# Changing a nanobody against a RelE/ParE family toxin

Picture an aspartate on a helix, its negative charge set between an isoleucine just before it and a valine one turn beyond. That was the landmark on our target, a type II toxin-antitoxin system RelE/ParE family toxin from Ramlibacter.

Target sequence: MSRVRLDAAARAEFLHEVLYYETVQRGLGRKFRESIDTAVERLLRVPDSGRPEDLDCRRIRVEGFPFSLVYRVEARETVIYAVRNDARQPGYWLERAK

Starting nanobody: QVQLVESGGGSVQAGGSLRLSCAASGSLLAFIVVGWFRQAPGKEREGVAALRVLPGITYYANSVKGRFTVSLDNAKNTVYLQMNSLKPEDTALYYCAAVEDYVGGVLAPESYDYWGQGTQVTVSA

Folding the sequences together gives this model.
């Protein structure tokens, strides 16, 4: 059974953005989370479709929001290393994946 | 470390109701799924109900459908299990569990990483 784990720092980003969007507009945090769920389903279905990144990671867009998931397929699980705001410096997440 | 604490267990006659609560030391919104499990003496732990946190999709074991309801109260940071029409076979130690990962088996105990200590429910004939 497939498992997708969020790295601790990525989980913090995820929670922060869900809570932030809910303060912007009621229900928007839910929509953000649903878009993340859809992105996770997509990366599991077609893991090689993500754009290549350093350290054998890949990146896919979170539809409807200015975010991407940075992930790597590993032996027993897929790990999301960043819930990345697209304006962040490329590679700010690299220490998480080393 | 996130801690889960169950409460609301007790003794009740068949046909009665109980509401279990599960409180977390951190925000429940960090979890992808929260689940309720039970273990009767001499039996394996089994999934009873689960809730995908946001948008709040619920799952139930066939043995409890229509009688039990799982819900989330964000303001109180608490997940509830409302148990109605209780039967003696519902007697068990009930556990709250949670996981921060995406998992396929929401009623499978092996999918969950965080567990409470359990609260006893006893249903007398």
């Amino acid at each position: 059974m497939s498992r997708v784990r969020l790295d601790a720092a990525a989980r913090a980003e995820f929670l922060h953005e869900v809570l932030y969007y809910e303060t912007v507009q009621r229900g928007l945090g839910r929509k953000f989370r649903e878009s993340i769920d859809t992105a996770v389903e997509r990366l599991l279905r077609v893991p090689d479709s993500g754009r290549p990144e350093d350290l054998d990671c890949r990146r896919i867009r979170v539809e409807g929001f200015p975010f991407s998931l940075v992930y790597r397929v590993e032996a027993r699980e897929t790990v999301i290393y960043a819930v990345r705001n697209d304006a962040r410096q490329p590679g700010y997440w690299l220490e998480r994946a080393k | 470390q996130v801690q889960l604490v169950e409460s609301g267990g007790g003794s009740v006659q068949a046909g009665g109701s109980l509401r279990l609560s599960c409180a977390a030391s951190g925000s429940l919104l960090a979890f992808i799924v929260v689940g309720w499990f039970r273990q009767a003496p001499g039996k394996e732990r089994e999934g009873v109900a689960a809730l995908r946190v946001l948008p709040g999709i619920t799952y139930y074991a066939n043995s409890v459908k229509g009688r039990f309801t799982v819900s989330l109260d964000n303001a109180k940071n608490t997940v509830y299990l409302q148990m109605n029409s209780l039967k003696p076979e519902d007697t068990a130690l009930y556990y709250c569990a949670a996981v921060e990962d995406y998992v396929g088996g929401v009623l499978a105990p092996e999918s969950y990483d965080y567990w409470g200590q359990g609260t006893q429910v006893t249903v007398s004939a």

All the structures and effects on binding came from computer prediction, and none from the bench. Residues were numbered sequentially along each chain, without an antibody scheme.

The landmark was the target's D37. At the start, the binder's CDR1 and CDR2 lay against that helix, while CDR3 reached across to the target's first strand.

## Y102T

We began in CDR3, where the binder's Y102 paired its backbone with the target's V4, rested against L6, D37 and V40, and hydrogen-bonded to D37. Y102T left the nanobody a weaker predicted binder. No reliable complex emerged, perhaps because threonine was too short to span the gap between strand and helix.

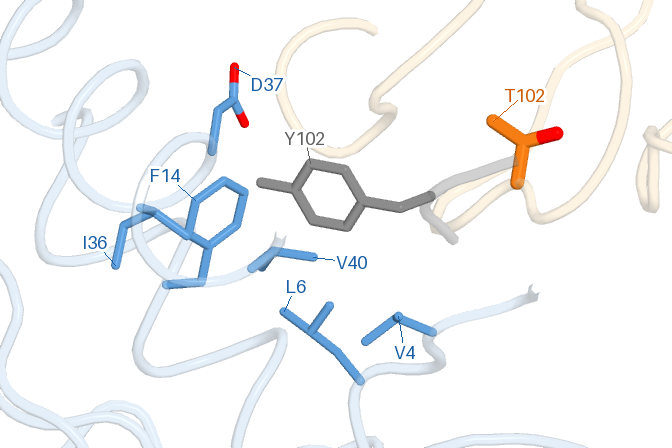
Y102T overlaid on the earlier pose near V4, L6, D37 and V40, with the old side chain gray, the new one orange and target residues blue. In every panel, a dashed line is a polar contact in that particular model; the description keeps to bonds found in a majority of the models.

## F31W + V53D

The binder was altered at F31 in CDR1 and V53 in CDR2, both of which hydrogen-bonded through their backbones to the target's R33. Its predicted grip was thereby loosened. The mutant could not be placed with confidence, and neither change could be singled out.

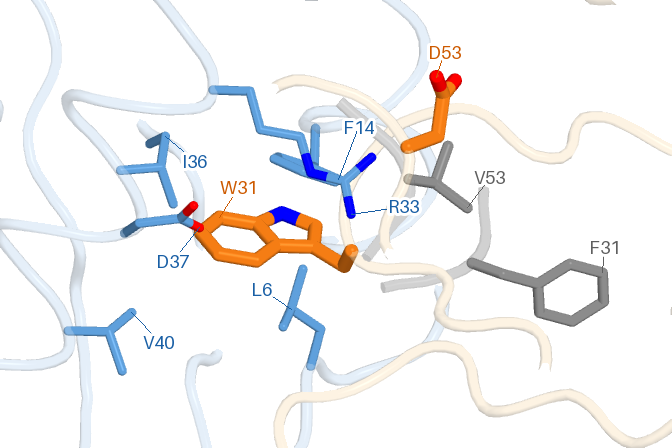
F31W + V53D overlaid on the earlier pose near target F14, R33 and D37.

## I32K + E100S

The binder's I32, in CDR1, leaned on the target's F14, and E100, in CDR3, on R11. Versus the best design so far, still the original, I32K + E100S was probably the weaker binder in the model. Its pose was uncertain. Putting a charge against an aromatic patch, or removing an acid beside an arginine, could each have been costly.

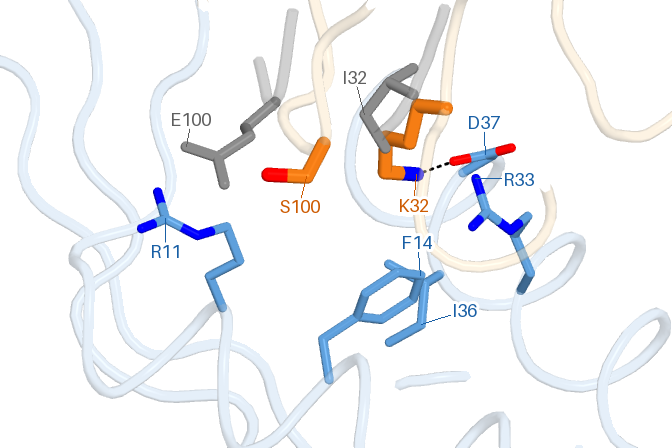
I32K + E100S near target R11 and F14.

## F31A + E110Q

Besides F31, with its backbone bond to the target's R33, this mutant changed CDR3's E110, which only grazed the target's R3. F31A + E110Q left a weaker binder by prediction. Without a trustworthy pose, the contacts offered no explanation.

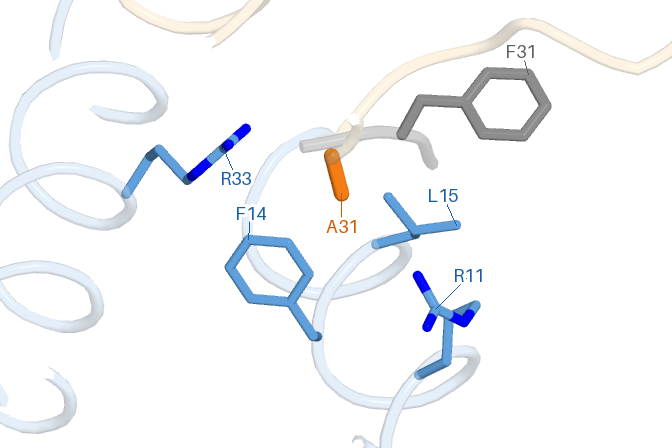
F31A near target R11, F14 and R33.

## Y102V

The binder was altered by Y102V, replacing the ring that lay on the target's L6, D37 and V40. Its modelled hold slackened, and no convincing pose was found. Valine fared like threonine, suggesting that a small side chain was not enough here, even a greasy one.

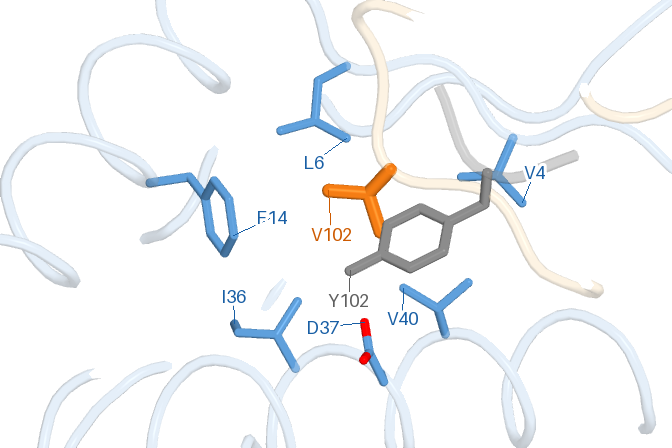
Y102V among target V4, L6, D37 and V40.

## Y102Q + G104E

Here the same tyrosine changed along with CDR3's G104, which brushed the target's M1 and S2. Versus the best design so far, this mutant was predicted to be the weaker binder. Its placement was unreliable. Losing the ring could have sufficed, so we learned little about the glutamate.

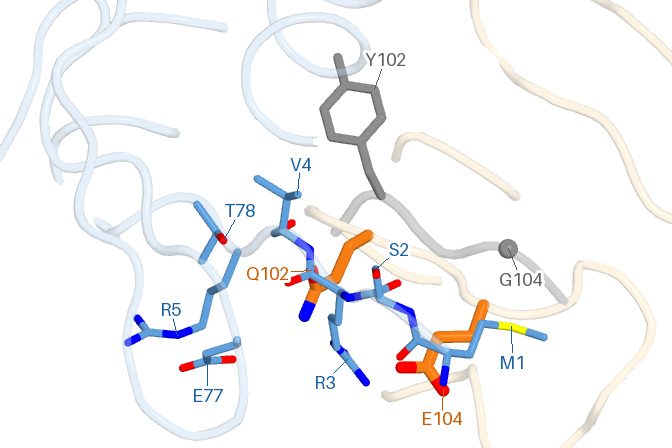
Y102Q + G104E overlaid on the earlier pose near target M1, S2, R3 and V4.

## V53D

Now V53, whose backbone bonded to the target's R33, changed alone. V53D left the nanobody about as good a predicted binder, and was not kept. The aspartate lay against the target's D37, like charge beside like, and the binder's Y102 lost its bond to D37. The binder's L29 gained a backbone bond to R33, perhaps compensating. In hindsight, V53D alone did not account for the result of F31W + V53D.

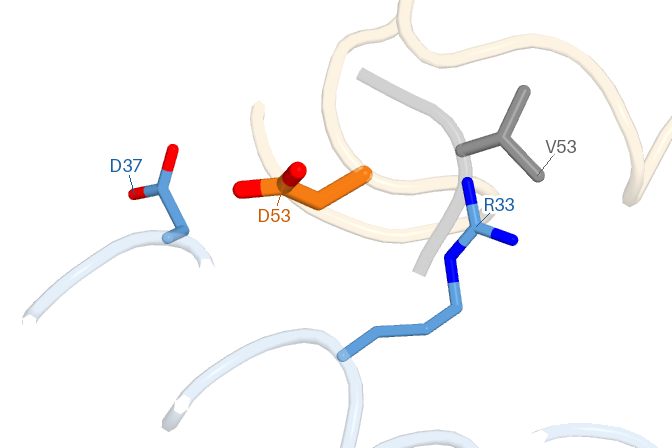
V53D near target R33 and D37, with the old binder overlaid on the new pose.

## F31Y + Y102S

The binder was altered at F31, next to the target's R33, and at Y102, which bridged V4 and D37. Its computed grip was loosened, with no dependable pose. This fitted a need for a ring at 102, although F31Y might have contributed.

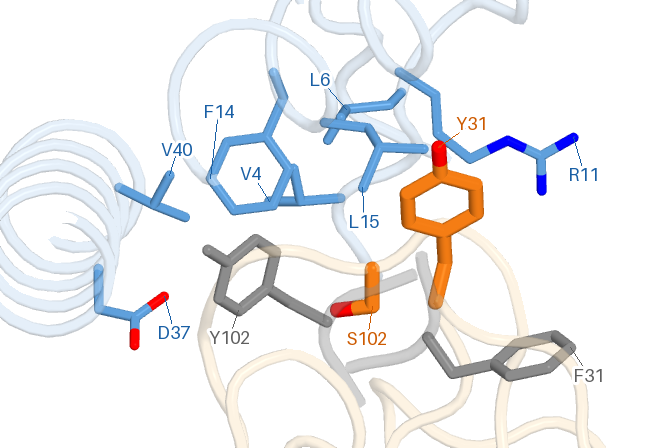
F31Y + Y102S near target L6, F14, D37 and V40.

## G104D

The binder's G104 had only skimmed the target's M1 and S2. Versus the best design so far, G104D was probably the stronger binder in the model, and it took over. D104 settled against both residues, bonding to the backbone of S2 through its own backbone and its side chain. The binder's L29 also gained a backbone bond to R33. The short acid seemed well suited to fastening the target's N-terminus, extending the pairing begun at V4.

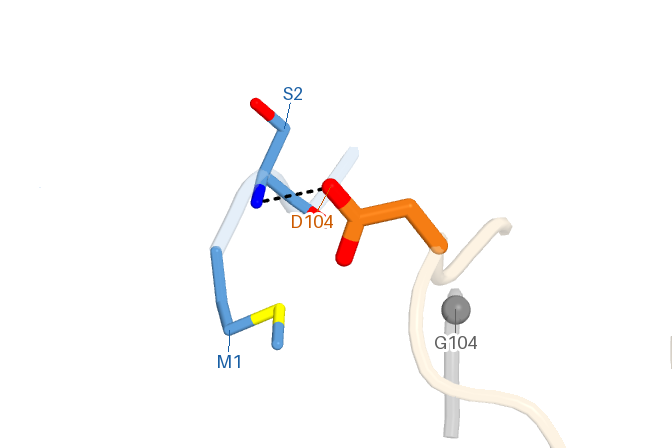
G104D beside target M1 and S2.

## L29S + Y102W

In the G104D design, CDR1's L29 bonded through its backbone to the target's R33, and Y102 still touched V4, L6, D37 and V40. L29S + Y102W left a stronger predicted binder, and both changes were carried forward.

S29 preserved the backbone bond. W102 kept the bonds to V4 and D37 and nestled against V4, L6, I36 and V40. Elsewhere, the binder's P55 lost a backbone bond to R30, and E100 a salt bridge to R11. The larger ring plausibly filled the hydrophobic groove better, though serine's share remained unknown.

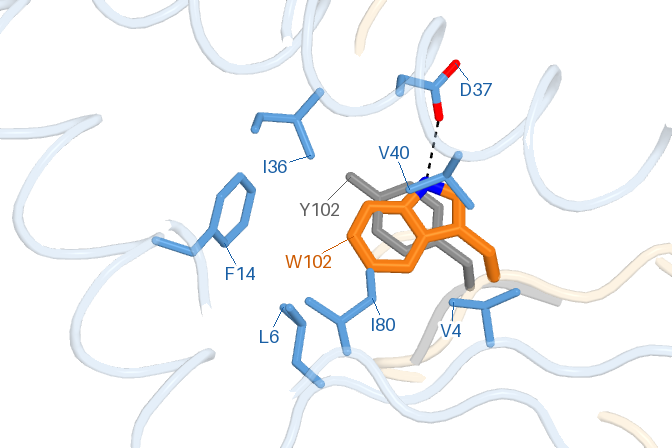
Y102W among target V4, L6, I36, D37 and V40.

## P55F + W102Y

The binder was altered at CDR2's P55, which rested on the target's E34, and at W102 in the groove. Its predicted grip was greatly loosened.

F55 lay on the target's R33 instead, and Y102 kept the V4 pairing but lost I36 and the bond to D37. The binder's S29 and F31 let go of R33, while D101 lost its salt bridge to R11 and came near the like-charged E77. Tyrosine had served earlier, so phenylalanine may have disturbed the fit, but the two changes were not separated.

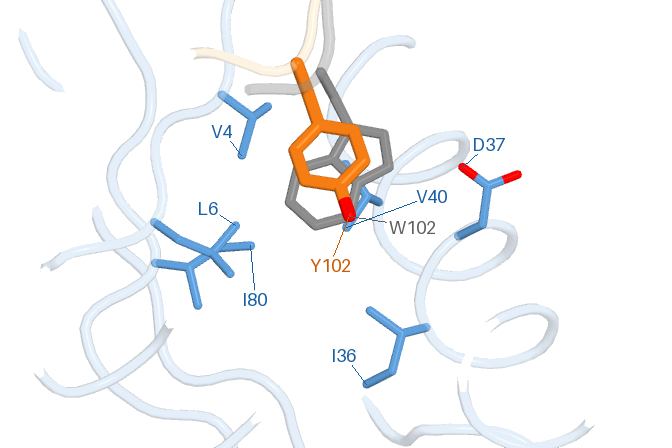
W102Y among target V4, L6, I36, D37 and V40.

## R52K + G105R

CDR2's R52 formed a salt bridge with the target's E41, and CDR3's G105 hardly reached M1. Versus the best design so far, this mutant was the stronger binder by prediction, so both changes stayed. K52 maintained the bridge and R105 lay against M1, while the binder's P55 eased away from E34. The added packing might have helped, but neither change was tested alone.

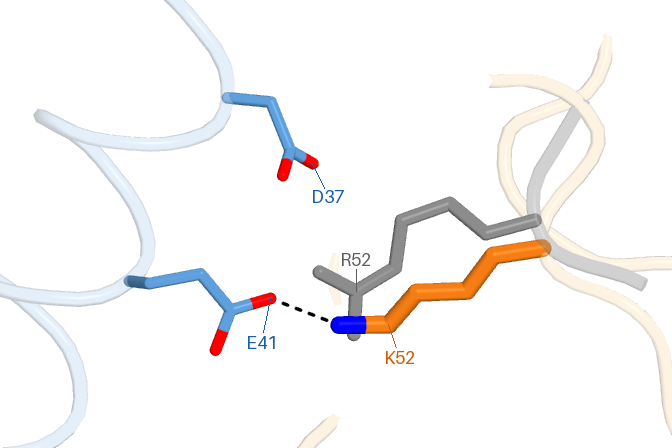
R52K near target D37 and E41.

## D101I

CDR3's D101 lay against the target's R3 and R5 and formed salt bridges with R3 and R11. D101I left a far weaker predicted binder. Isoleucine still touched R3 and R5, but the bridges were gone, as were backbone bonds from the binder's E100 to R11 and S29 to R33. A new backbone bond from the binder's A30 to R11 did not make up for this. Among these arginines, charge apparently mattered more than packing.

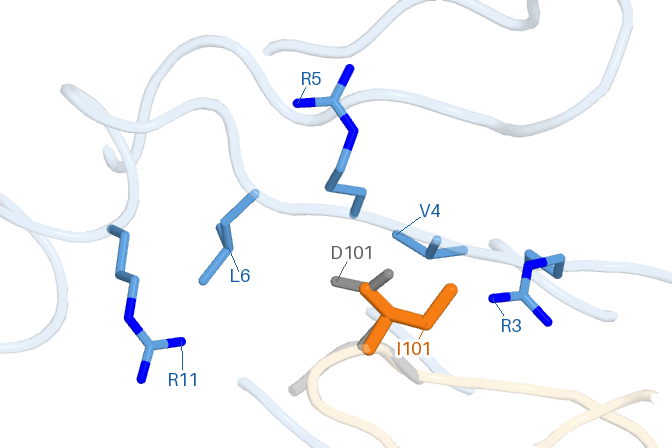
D101I near target R3, R5 and R11.

## E100Y

The binder was altered next door, at E100, whose backbone bonded to the target's R11. Its modelled hold was weakened. Y100 leaned on R11, but the backbone bond vanished, along with the salt bridge from the binder's D101 to R11. The ring may have nudged the arginine away from its partners.

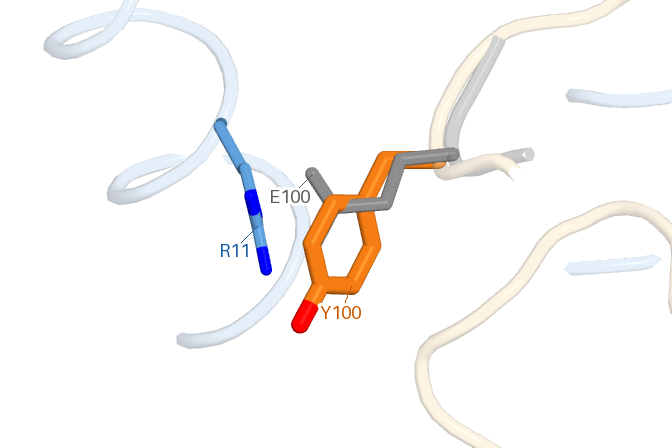
E100Y beside target R11.

## A30E

CDR1's A30 made only glancing contact with the target's R11. Versus the best design so far, A30E was probably an equally good binder in the model, and was not adopted. The glutamate remained just as peripheral. Evidently, an opposite charge nearby did not guarantee a salt bridge.

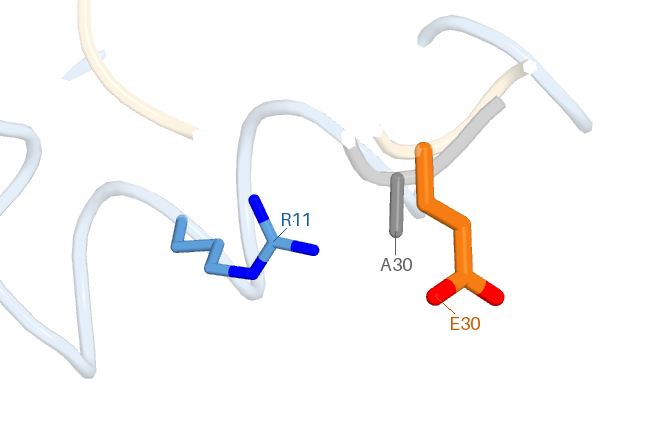
A30E near target R11.

## P55K

By this point the binder's P55 scarcely touched the target's E34. P55K left a far stronger predicted binder, and was kept. K55 lay along E34, formed a salt bridge with D37 and hydrogen-bonded to T38. The binder's L54 gained a backbone bond to R30 and shifted its packing from R30 to D37. W102 picked up E41 and lost its packing on V4, and F31 released R33. A long, positive side chain seemed to suit this acidic face of the helix.

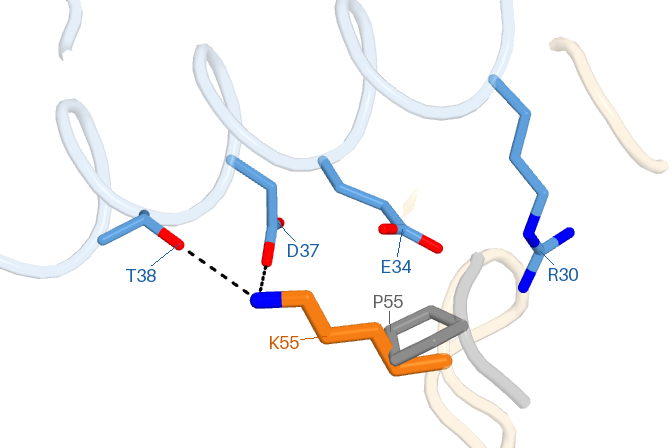
P55K near target R30, E34, D37 and T38.

## What this target wanted

The best design overall carried L29S + R52K + P55K + Y102W + G104D + G105R. It was predicted to bind far better than the original, with a confidently modelled interface.

Final sequence: QVQLVESGGGSVQAGGSLRLSCAASGSLSAFIVVGWFRQAPGKEREGVAALKVLKGITYYANSVKGRFTVSLDNAKNTVYLQMNSLKPEDTALYYCAAVEDWVDRVLAPESYDYWGQGTQVTVSA

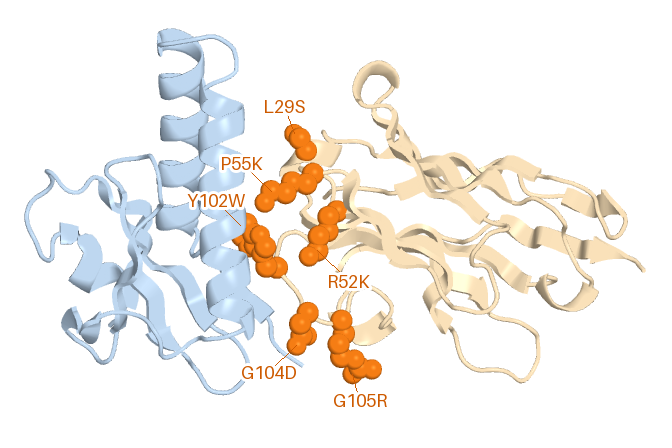
The final complex, with the target pale blue, the binder pale orange and side chains that differ from the start shown as orange spheres.

The predictions favored a large aromatic at binder position 102, with tryptophan in the best design, sitting by the target's L6 and V40 and bonding to V4 and D37. Every mutant with a non-aromatic residue there lost a reliable pose.

Around that anchor, they favored matching charges. On the helix, the binder's K55 met the target's D37, and K52 met E41. On the basic side, the binder's D101 engaged R3 and R11, supported by D113 at R3, while E100 was better than tyrosine. At the target's N-terminus, they favored aspartate at binder position 104 to hold the backbone of S2.

The models argued against shrinking 102, making 101 hydrophobic or putting a bulky ring at 100. Extra acids at 30 or 53 brought no predicted gain.